Nanobody designs against a HIT family protein

The target was a HIT family protein, or possibly one domain of it, from a Candidatus Aenigmatarchaeota archaeon.

Target sequence: MKKCPFCNKNNMKSHEILHEDDNHLVFFSKEPVTVGHTLVIPKKHIKSMLALTDKETDKLFELVKKTARIIHKTLKPNGLDIGTNYGRIAGQSIDHLHVHVIPRYKGDFTFLQIVGKNLSPYAKVLKGDEIKLVDKLRAAFA

Starting nanobody, numbered sequentially along the chain: DVQLVESGGGLVQPGGSLRLSCAASESISNIYLMAWYRQGPGEQRELVAVISILDTTNYADSVKGRFTISRDNAKNMVYLLMSNLRPEDTAVYYCNRPNGEPWGQGTQVTVSS

Structure prediction before any mutation:
Amino acid sequence: MKKCPFCNKNNMKSHEILHEDDNHLVFFSKEPVTVGHTLVIPKKHIKSMLALTDKETDKLFELVKKTARIIHKTLKPNGLDIGTNYGRIAGQSIDHLHVHVIPRYKGDFTFLQIVGKNLSPYAKVLKGDEIKLVDKLRAAFA
Amino acid sequence: DVQLVESGGGLVQPGGSLRLSCAASESISNIYLMAWYRQGPGEQRELVAVISILDTTNYADSVKGRFTISRDNAKNMVYLLMSNLRPEDTAVYYCNRPNGEPWGQGTQVTVSS
């Protein structure tokens, strides 16, 4: 049986969970491209937003907006990318809907190089910084 | 574009130490990651060390415990302190942000066997 890494919080030990409500989780990406690279997901296992009702979509994106505001205020990035991928050709590697909130910093897009090559040393540093920021971000959701 | 000037290289004996410097043409205080790379003869450029704006560091396995990266944002400088140098550390050393351009000319480090 194939296990979804996002369906059970016990499977998410490599992610720092920042916030949870009845139907959603907010947590750091396992492989951040920038510090604060955050995922917002429904707890319900759905592959894409195409399978959400309008009401479910509204609730998800209310939380996405809240998350983006908190990240913007707390980390003071120069910009944000907000988006989701559907299908392997579009870059979706996990079959559980996740909306990226990616803070952008001056010069950051130059280290978005070939995915999977030599990203590990950079990701370790980003995750190390994110550990320092977890408590501040969790408090901002409260 | 950030222009980068590496210096501090030279010829050293095995076990020796060097401190490399990297001067940036503009403020690095807003550049989240800075790194040192090296390129040996006939090899591709490889990451040696990386440091974040919060001073969190990581190192290539081959240099862990021997090299220390640091940054001084007020002076627009990045440093690499190299200790216990080995012949395998012989290379041209470059600093940059990850995937950044342009590259400087680098600074040659030669460790005589």
């Amino acid at each position: 049986m194939k296990k979804c890494p996002f369906c059970n919080k016990n499977n998410m030990k490599s992610h720092e969970i920042l916030h949870e409500d009845d139907n959603h989780l907010v947590f750091f990406s396992k492989e951040p491209v920038t510090v604060g690279h955050t995922l917002v997901i429904p707890k319900k296992h759905i592959k894409s937003m195409l399978a959400l009702t309008d009401k479910e979509t509204d609730k998800l994106f209310e939380l996405v907006k809240k998350t983006a505001r908190i990240i913007h205020k707390t980390l003071k990035p120069n910009g944000l990318d907000i988006g989701t991928n559907y299908g392997r050709i579009a870059g979706q590697s996990i079959d559980h809907l996740h909306v990226h909130v990616i803070p952008r910093y001056k010069g950051d897009f130059t280290f978005l190089q070939i995915v999977g090559k030599n990203l590990s040393p950079y990701a370790k540093v980003l995750k190390g910084d994110e550990i320092k920021l977890v408590d501040k971000l969790r408090a901002a959701f409260a | 574009d950030v222009q980068l000037v590496e210096s501090g290289g030279g010829l050293v004996q095995p076990g020796g130490s060097l401190r490399l410097s990297c001067a940036a043409s503009e403020s690095i205080s807003n550049i989240y990651l800075m790194a040192w790379y090296r390129q040996g003869p006939g090899e591709q450029r490889e990451l040696v060390a990386v440091i974040s704006i919060l001073d969190t560091t990581n190192y290539a396995d081959s240099v862990k415990g021997r090299f220390t990266i640091s940054r001084d944002n007020a002076k627009n400088m990045v440093y690499l302190l190299m200790s216990n140098l080995r012949p395998e550390d012989t290379a041209v050393y470059y600093c940059n942000r990850p995937n950044g351009e342009p590259w400087g000319q680098g600074t040659q480090v030669t460790v005589s066997s």

All structures and binding outcomes here are predictions from modeled interfaces, not measurements.

The first design changed binder tyrosine 32 to leucine in CDR1 and asparagine 99 to tyrosine in CDR3, and the predicted verdict for binding was improvement. Tyr32 had touched target Val35 and hydrogen-bonded to Asp129. Leu32 settled among target Thr34, Val35, Tyr105, Asp108 and Leu126 and formed a backbone hydrogen bond with Lys106. Tyr99 exchanged asparagine's contact with target Gln113 for Phe109, Lys117 and Tyr122. Broader nonpolar contact at either site could explain the gain, and both substitutions were carried forward in the incumbent, the best design so far.

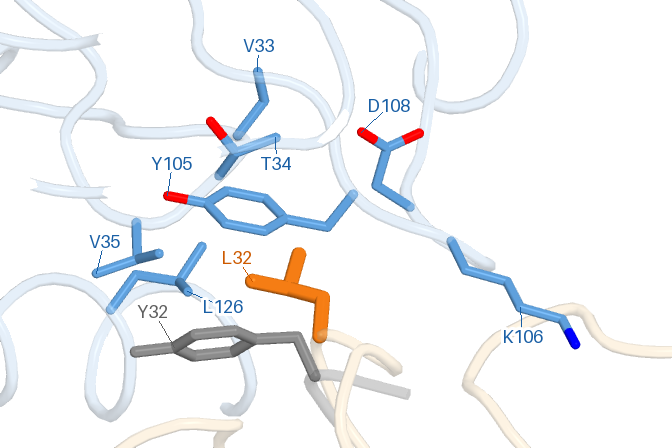
Tyrosine 32 to leucine near target Val35, Tyr105 and Leu126, with the old side chain gray, the new one orange and target residues blue. Here and below, any dashes link polar atoms that lie close in one sampled model; the text counts only contacts that most of the models share.

For serine 52 to alanine in CDR2, the computed effect on binding was favorable. Serine had hydrogen-bonded to target Asp129, whereas alanine rested against Val125. Binder Val50 also reached Val125, and binder Leu33 reached Leu126. A small nonpolar group apparently suited this spot better than a hydroxyl, and Ala52 was kept.

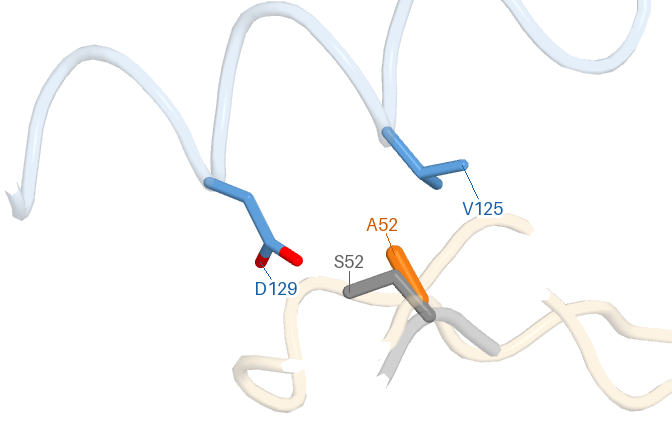
Serine 52 to alanine beside target Val125 and Asp129.

Leucine 32 to glutamate with alanine 52 to valine, computed against the incumbent, came out strongly negative for binding. Glu32 hydrogen-bonded to the backbone of target Val35 but lost Asp108 and the backbone bond with Lys106. Val52 touched Asp129 as well as Val125. A charge among nonpolar groups or crowding at position 52 could have been responsible, and neither substitution was kept.

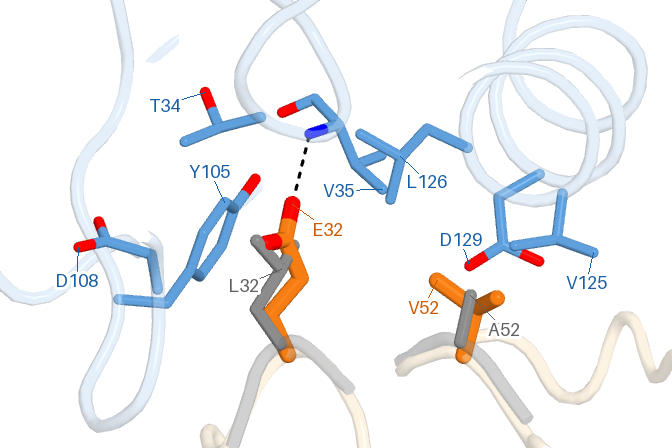
Leucine 32 to glutamate and alanine 52 to valine, with target Val35, Tyr105, Val125 and Asp129.

When leucine 54 to tryptophan was introduced in CDR2, predicted binding improved. Trp54 preserved leucine's contacts with target Asp129 and Leu133 and its backbone hydrogen bonds to Asp129 and Lys132, while extending to Val35, Leu75 and Tyr105. The broad ring probably covered a hydrophobic patch that leucine could not span. This design became the incumbent.

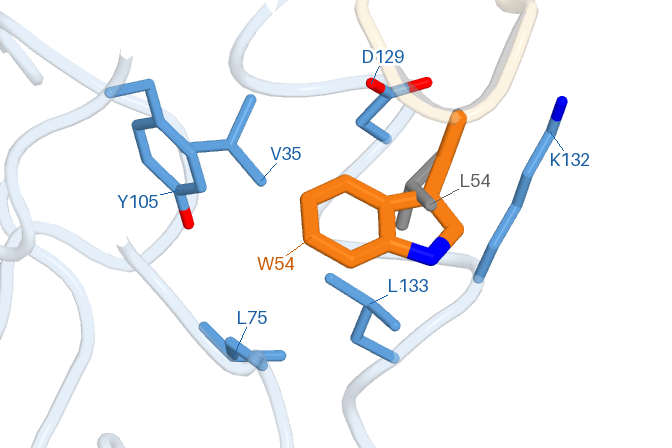
Leucine 54 to tryptophan among target Val35, Leu75, Tyr105 and Leu133.

The modeled effect of tryptophan 54 to methionine was unfavorable. Methionine retained the backbone bonds and lay against target Asp129, Lys132 and Leu133 but, like leucine, missed Val35, Leu75 and Tyr105. This suggested that size and shape mattered beyond hydrophobicity alone, and Trp54 stayed.

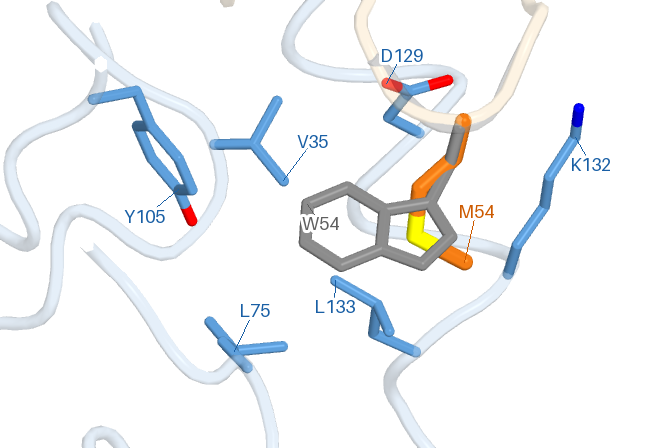
Tryptophan 54 to methionine near target Val35, Leu75, Tyr105 and Leu133.

Asparagine 58 to tyrosine in CDR2 with arginine 97 to tyrosine in CDR3 gave a negative computed outcome relative to the incumbent. Asn58 had only grazed target Lys124 and Val125, while Tyr58 leaned on Pro121 and Val125. Position 97 met Gly107 with either residue. These contacts did not explain the decline, and the pair was dropped.

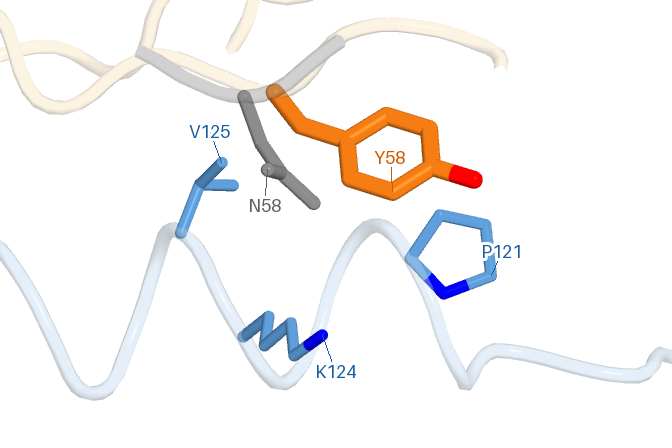
Asparagine 58 to tyrosine near target Pro121, Lys124 and Val125.

With leucine 33 to glycine in CDR1 and alanine 52 to glutamate, the predicted verdict was severe impairment. The binder could no longer be placed reliably on the target. Glycine removed a side chain that had contacted target Phe109, Tyr122 and Leu126, and glutamate added bulk and charge where alanine had met Val125, near acidic Asp129. Either might have been enough.

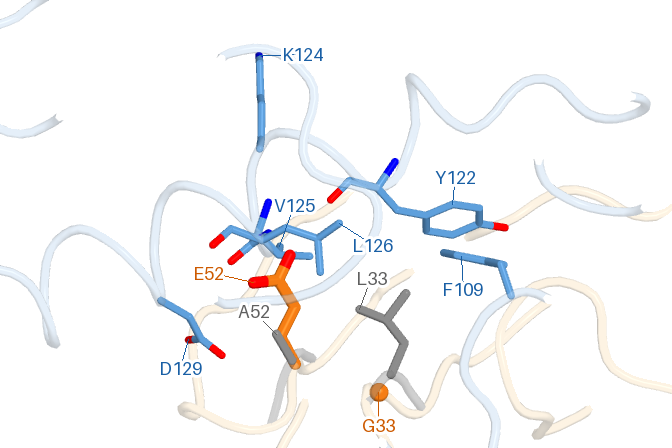
Leucine 33 to glycine and alanine 52 to glutamate, overlaid on the earlier pose beside target Phe109, Tyr122, Val125 and Asp129.

Threonine 56 to serine in CDR2 had essentially no effect on predicted binding. Serine maintained the contacts with target Val125 and Gly128 and the hydrogen bonds to Asp129, losing a bond to Lys132 but adding one to the Gly128 backbone. Threonine's methyl group seemed dispensable with the hydroxyl preserved, though the incumbent kept Thr56.

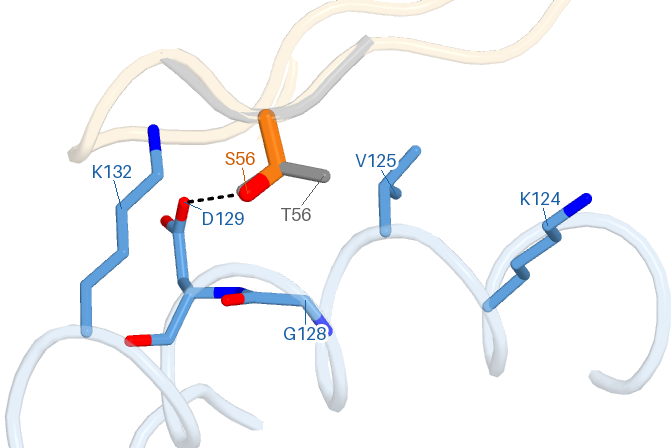
Threonine 56 to serine beside target Val125, Gly128, Asp129 and Lys132.

Valine 50 to alanine with aspartate 55 to proline, both in CDR2, was negative for computed binding. Ala50 still touched target Tyr122 and Val125, and Pro55 remained as peripheral as aspartate. Some contacts appeared elsewhere, but binder Leu32 lost its backbone bond with Lys106, Ile53 lost Val35 and Tyr99 lost Tyr122. Reduced bulk or a stiffened loop may have shifted the fit, and both substitutions were discarded.

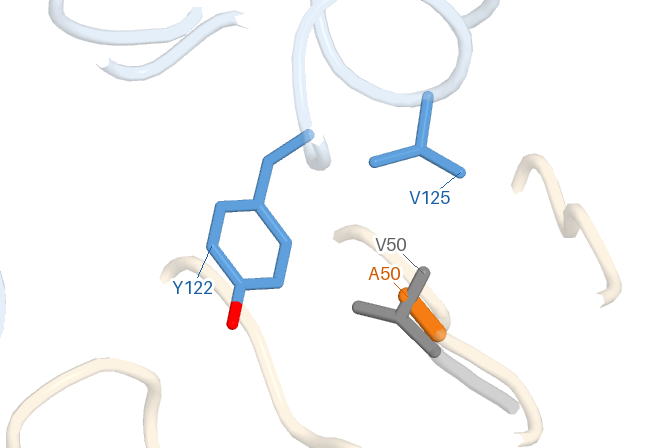
Valine 50 to alanine next to target Tyr122 and Val125.

When aspartate 55 to glutamate was introduced, predicted binding was about unchanged. Aspartate had only brushed target Asp129 and Lys132. Glu55 made a hydrogen bond to Asp129, but through its backbone, so the longer acidic side chain seemed to add little. The incumbent stood.

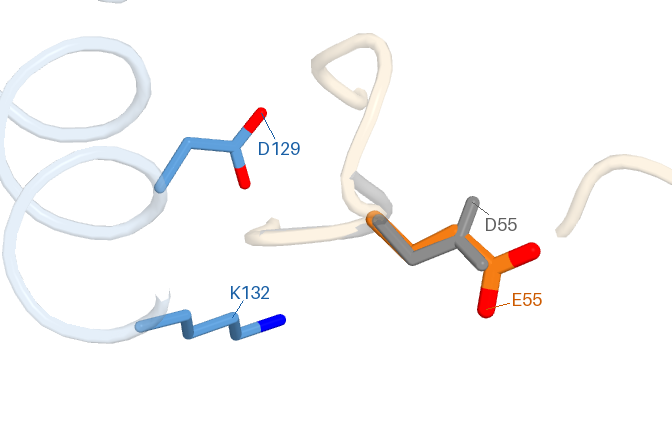
Aspartate 55 to glutamate near target Asp129 and Lys132.

The modeled effect of alanine 52 to tyrosine was highly unfavorable, and no dependable binding pose emerged. The ring probably could not fit where alanine's methyl group had met target Val125. A tight space would also be consistent with the earlier valine and glutamate designs, although each of those carried a second substitution.

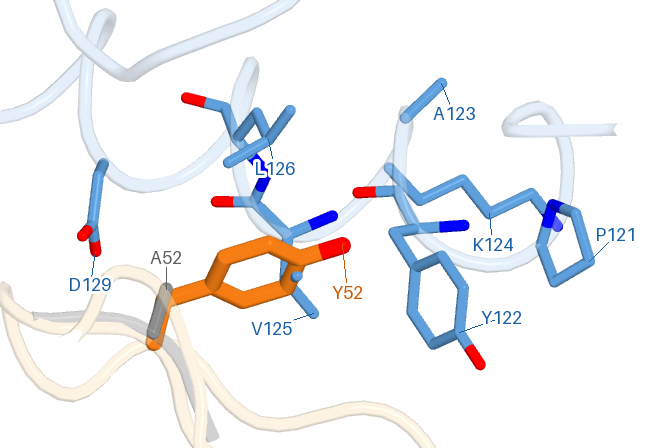
Alanine 52 to tyrosine, overlaid on the earlier pose near target Tyr122, Val125 and Asp129.

Leucine 32 to tyrosine, restoring the starting residue, was computed to bind far worse than the incumbent. Tyrosine reached the same target residues as leucine and even added a hydrogen bond to the Val35 backbone. However, binder Asn30 lost its bond to Asn78, Ile53 lost Val35 and Arg97 lost Gly107. The larger ring may have displaced its neighbors. This design isolated the value of Leu32, at least alongside the other retained substitutions.

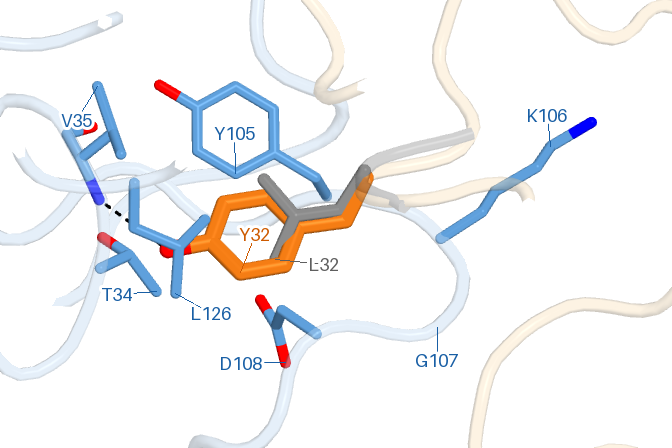
Leucine 32 to tyrosine among target Thr34, Val35, Tyr105 and Leu126.

With proline 98 to isoleucine in CDR3, the predicted verdict was impairment. Proline had touched target Phe109 and Tyr122, while isoleucine kept only Tyr122. Binder Leu33 also lost Phe109, and Leu47 and Val50 lost Tyr122. Proline's compact, rigid ring may have organized the packing around these aromatic residues, and it was retained.

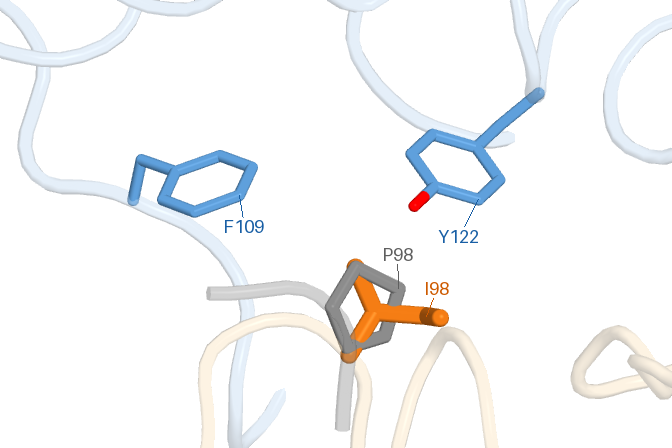
Proline 98 to isoleucine beside target Phe109 and Tyr122.

For asparagine 30 to glutamate in CDR1, the computed effect was strongly unfavorable. Asn30 had hydrogen-bonded to target Asn78 and, backbone to backbone, to Lys106. Glutamate gave up both for a salt bridge and packing with Lys106. Binder Ile53 also lost Val35, and Tyr99 lost its bond to the Asn118 backbone. The charge pair apparently could not replace the hydrogen bonds that positioned the loop.

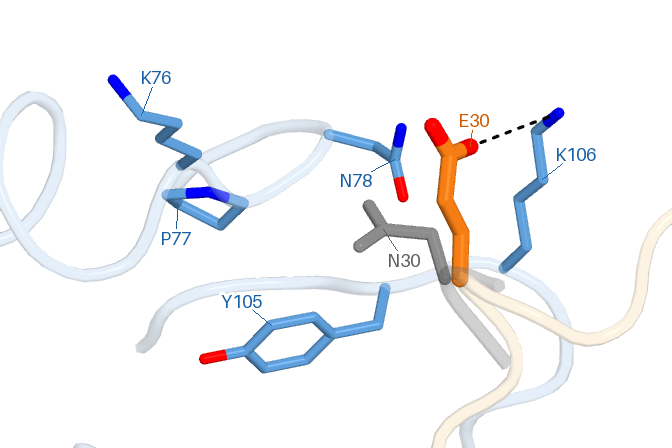
Asparagine 30 to glutamate near target Asn78 and Lys106.

Leucine 32 to valine with leucine 33 to aspartate came out sharply negative for predicted binding, with no trustworthy pose. Valine shortened the side chain that had reached target Val35, Tyr105 and Leu126, while aspartate put a charge where leucine had met Phe109, Tyr122 and Leu126. Both plausibly weakened nonpolar packing, but their effects could not be separated.

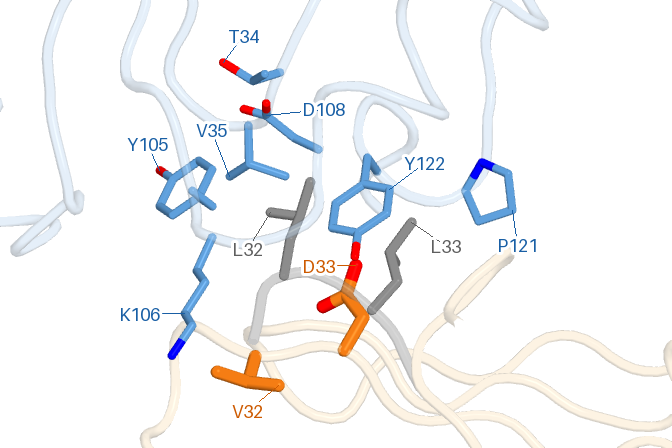
Leucine 32 to valine and leucine 33 to aspartate, with target Val35, Tyr105 and Tyr122.

The best design overall was therefore the fourth, carrying Leu32, Ala52, Trp54 and Tyr99. It was predicted to bind far better than the starting nanobody, with moderate confidence in the modeled interface.

Final sequence: DVQLVESGGGLVQPGGSLRLSCAASESISNILLMAWYRQGPGEQRELVAVIAIWDTTNYADSVKGRFTISRDNAKNMVYLLMSNLRPEDTAVYYCNRPYGEPWGQGTQVTVSS

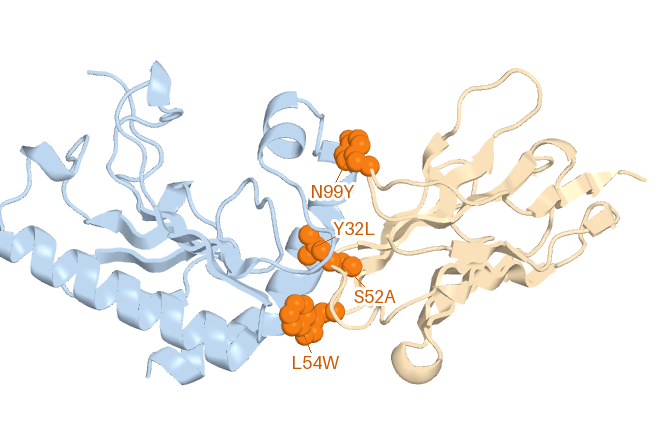
The final complex, with the target pale blue, the binder pale orange and side chains that differ from the start as orange spheres.

Against this target, the predictions favored nonpolar side chains matched to the available space: leucine at binder position 32 against target Val35, Tyr105 and Leu126, alanine at 52 against Val125, and tryptophan at 54 spanning Val35, Leu75, Tyr105 and Leu133. Binder Leu33, Pro98 and Tyr99 covered target Phe109 and Tyr122, although only Pro98 was tested alone. Polar anchoring came from binder Asn30 with target Asn78 and Lys106, and from the CDR2 backbone and a small hydroxyl residue at 56 with target Asp129. Position 55 accepted either acidic residue. The predictions argued against tyrosine at 32 or 52, a slimmer side chain at 54, isoleucine at 98 and glutamate at 30, and, on the weaker evidence of paired substitutions, against acidic residues at 32, 33 or 52.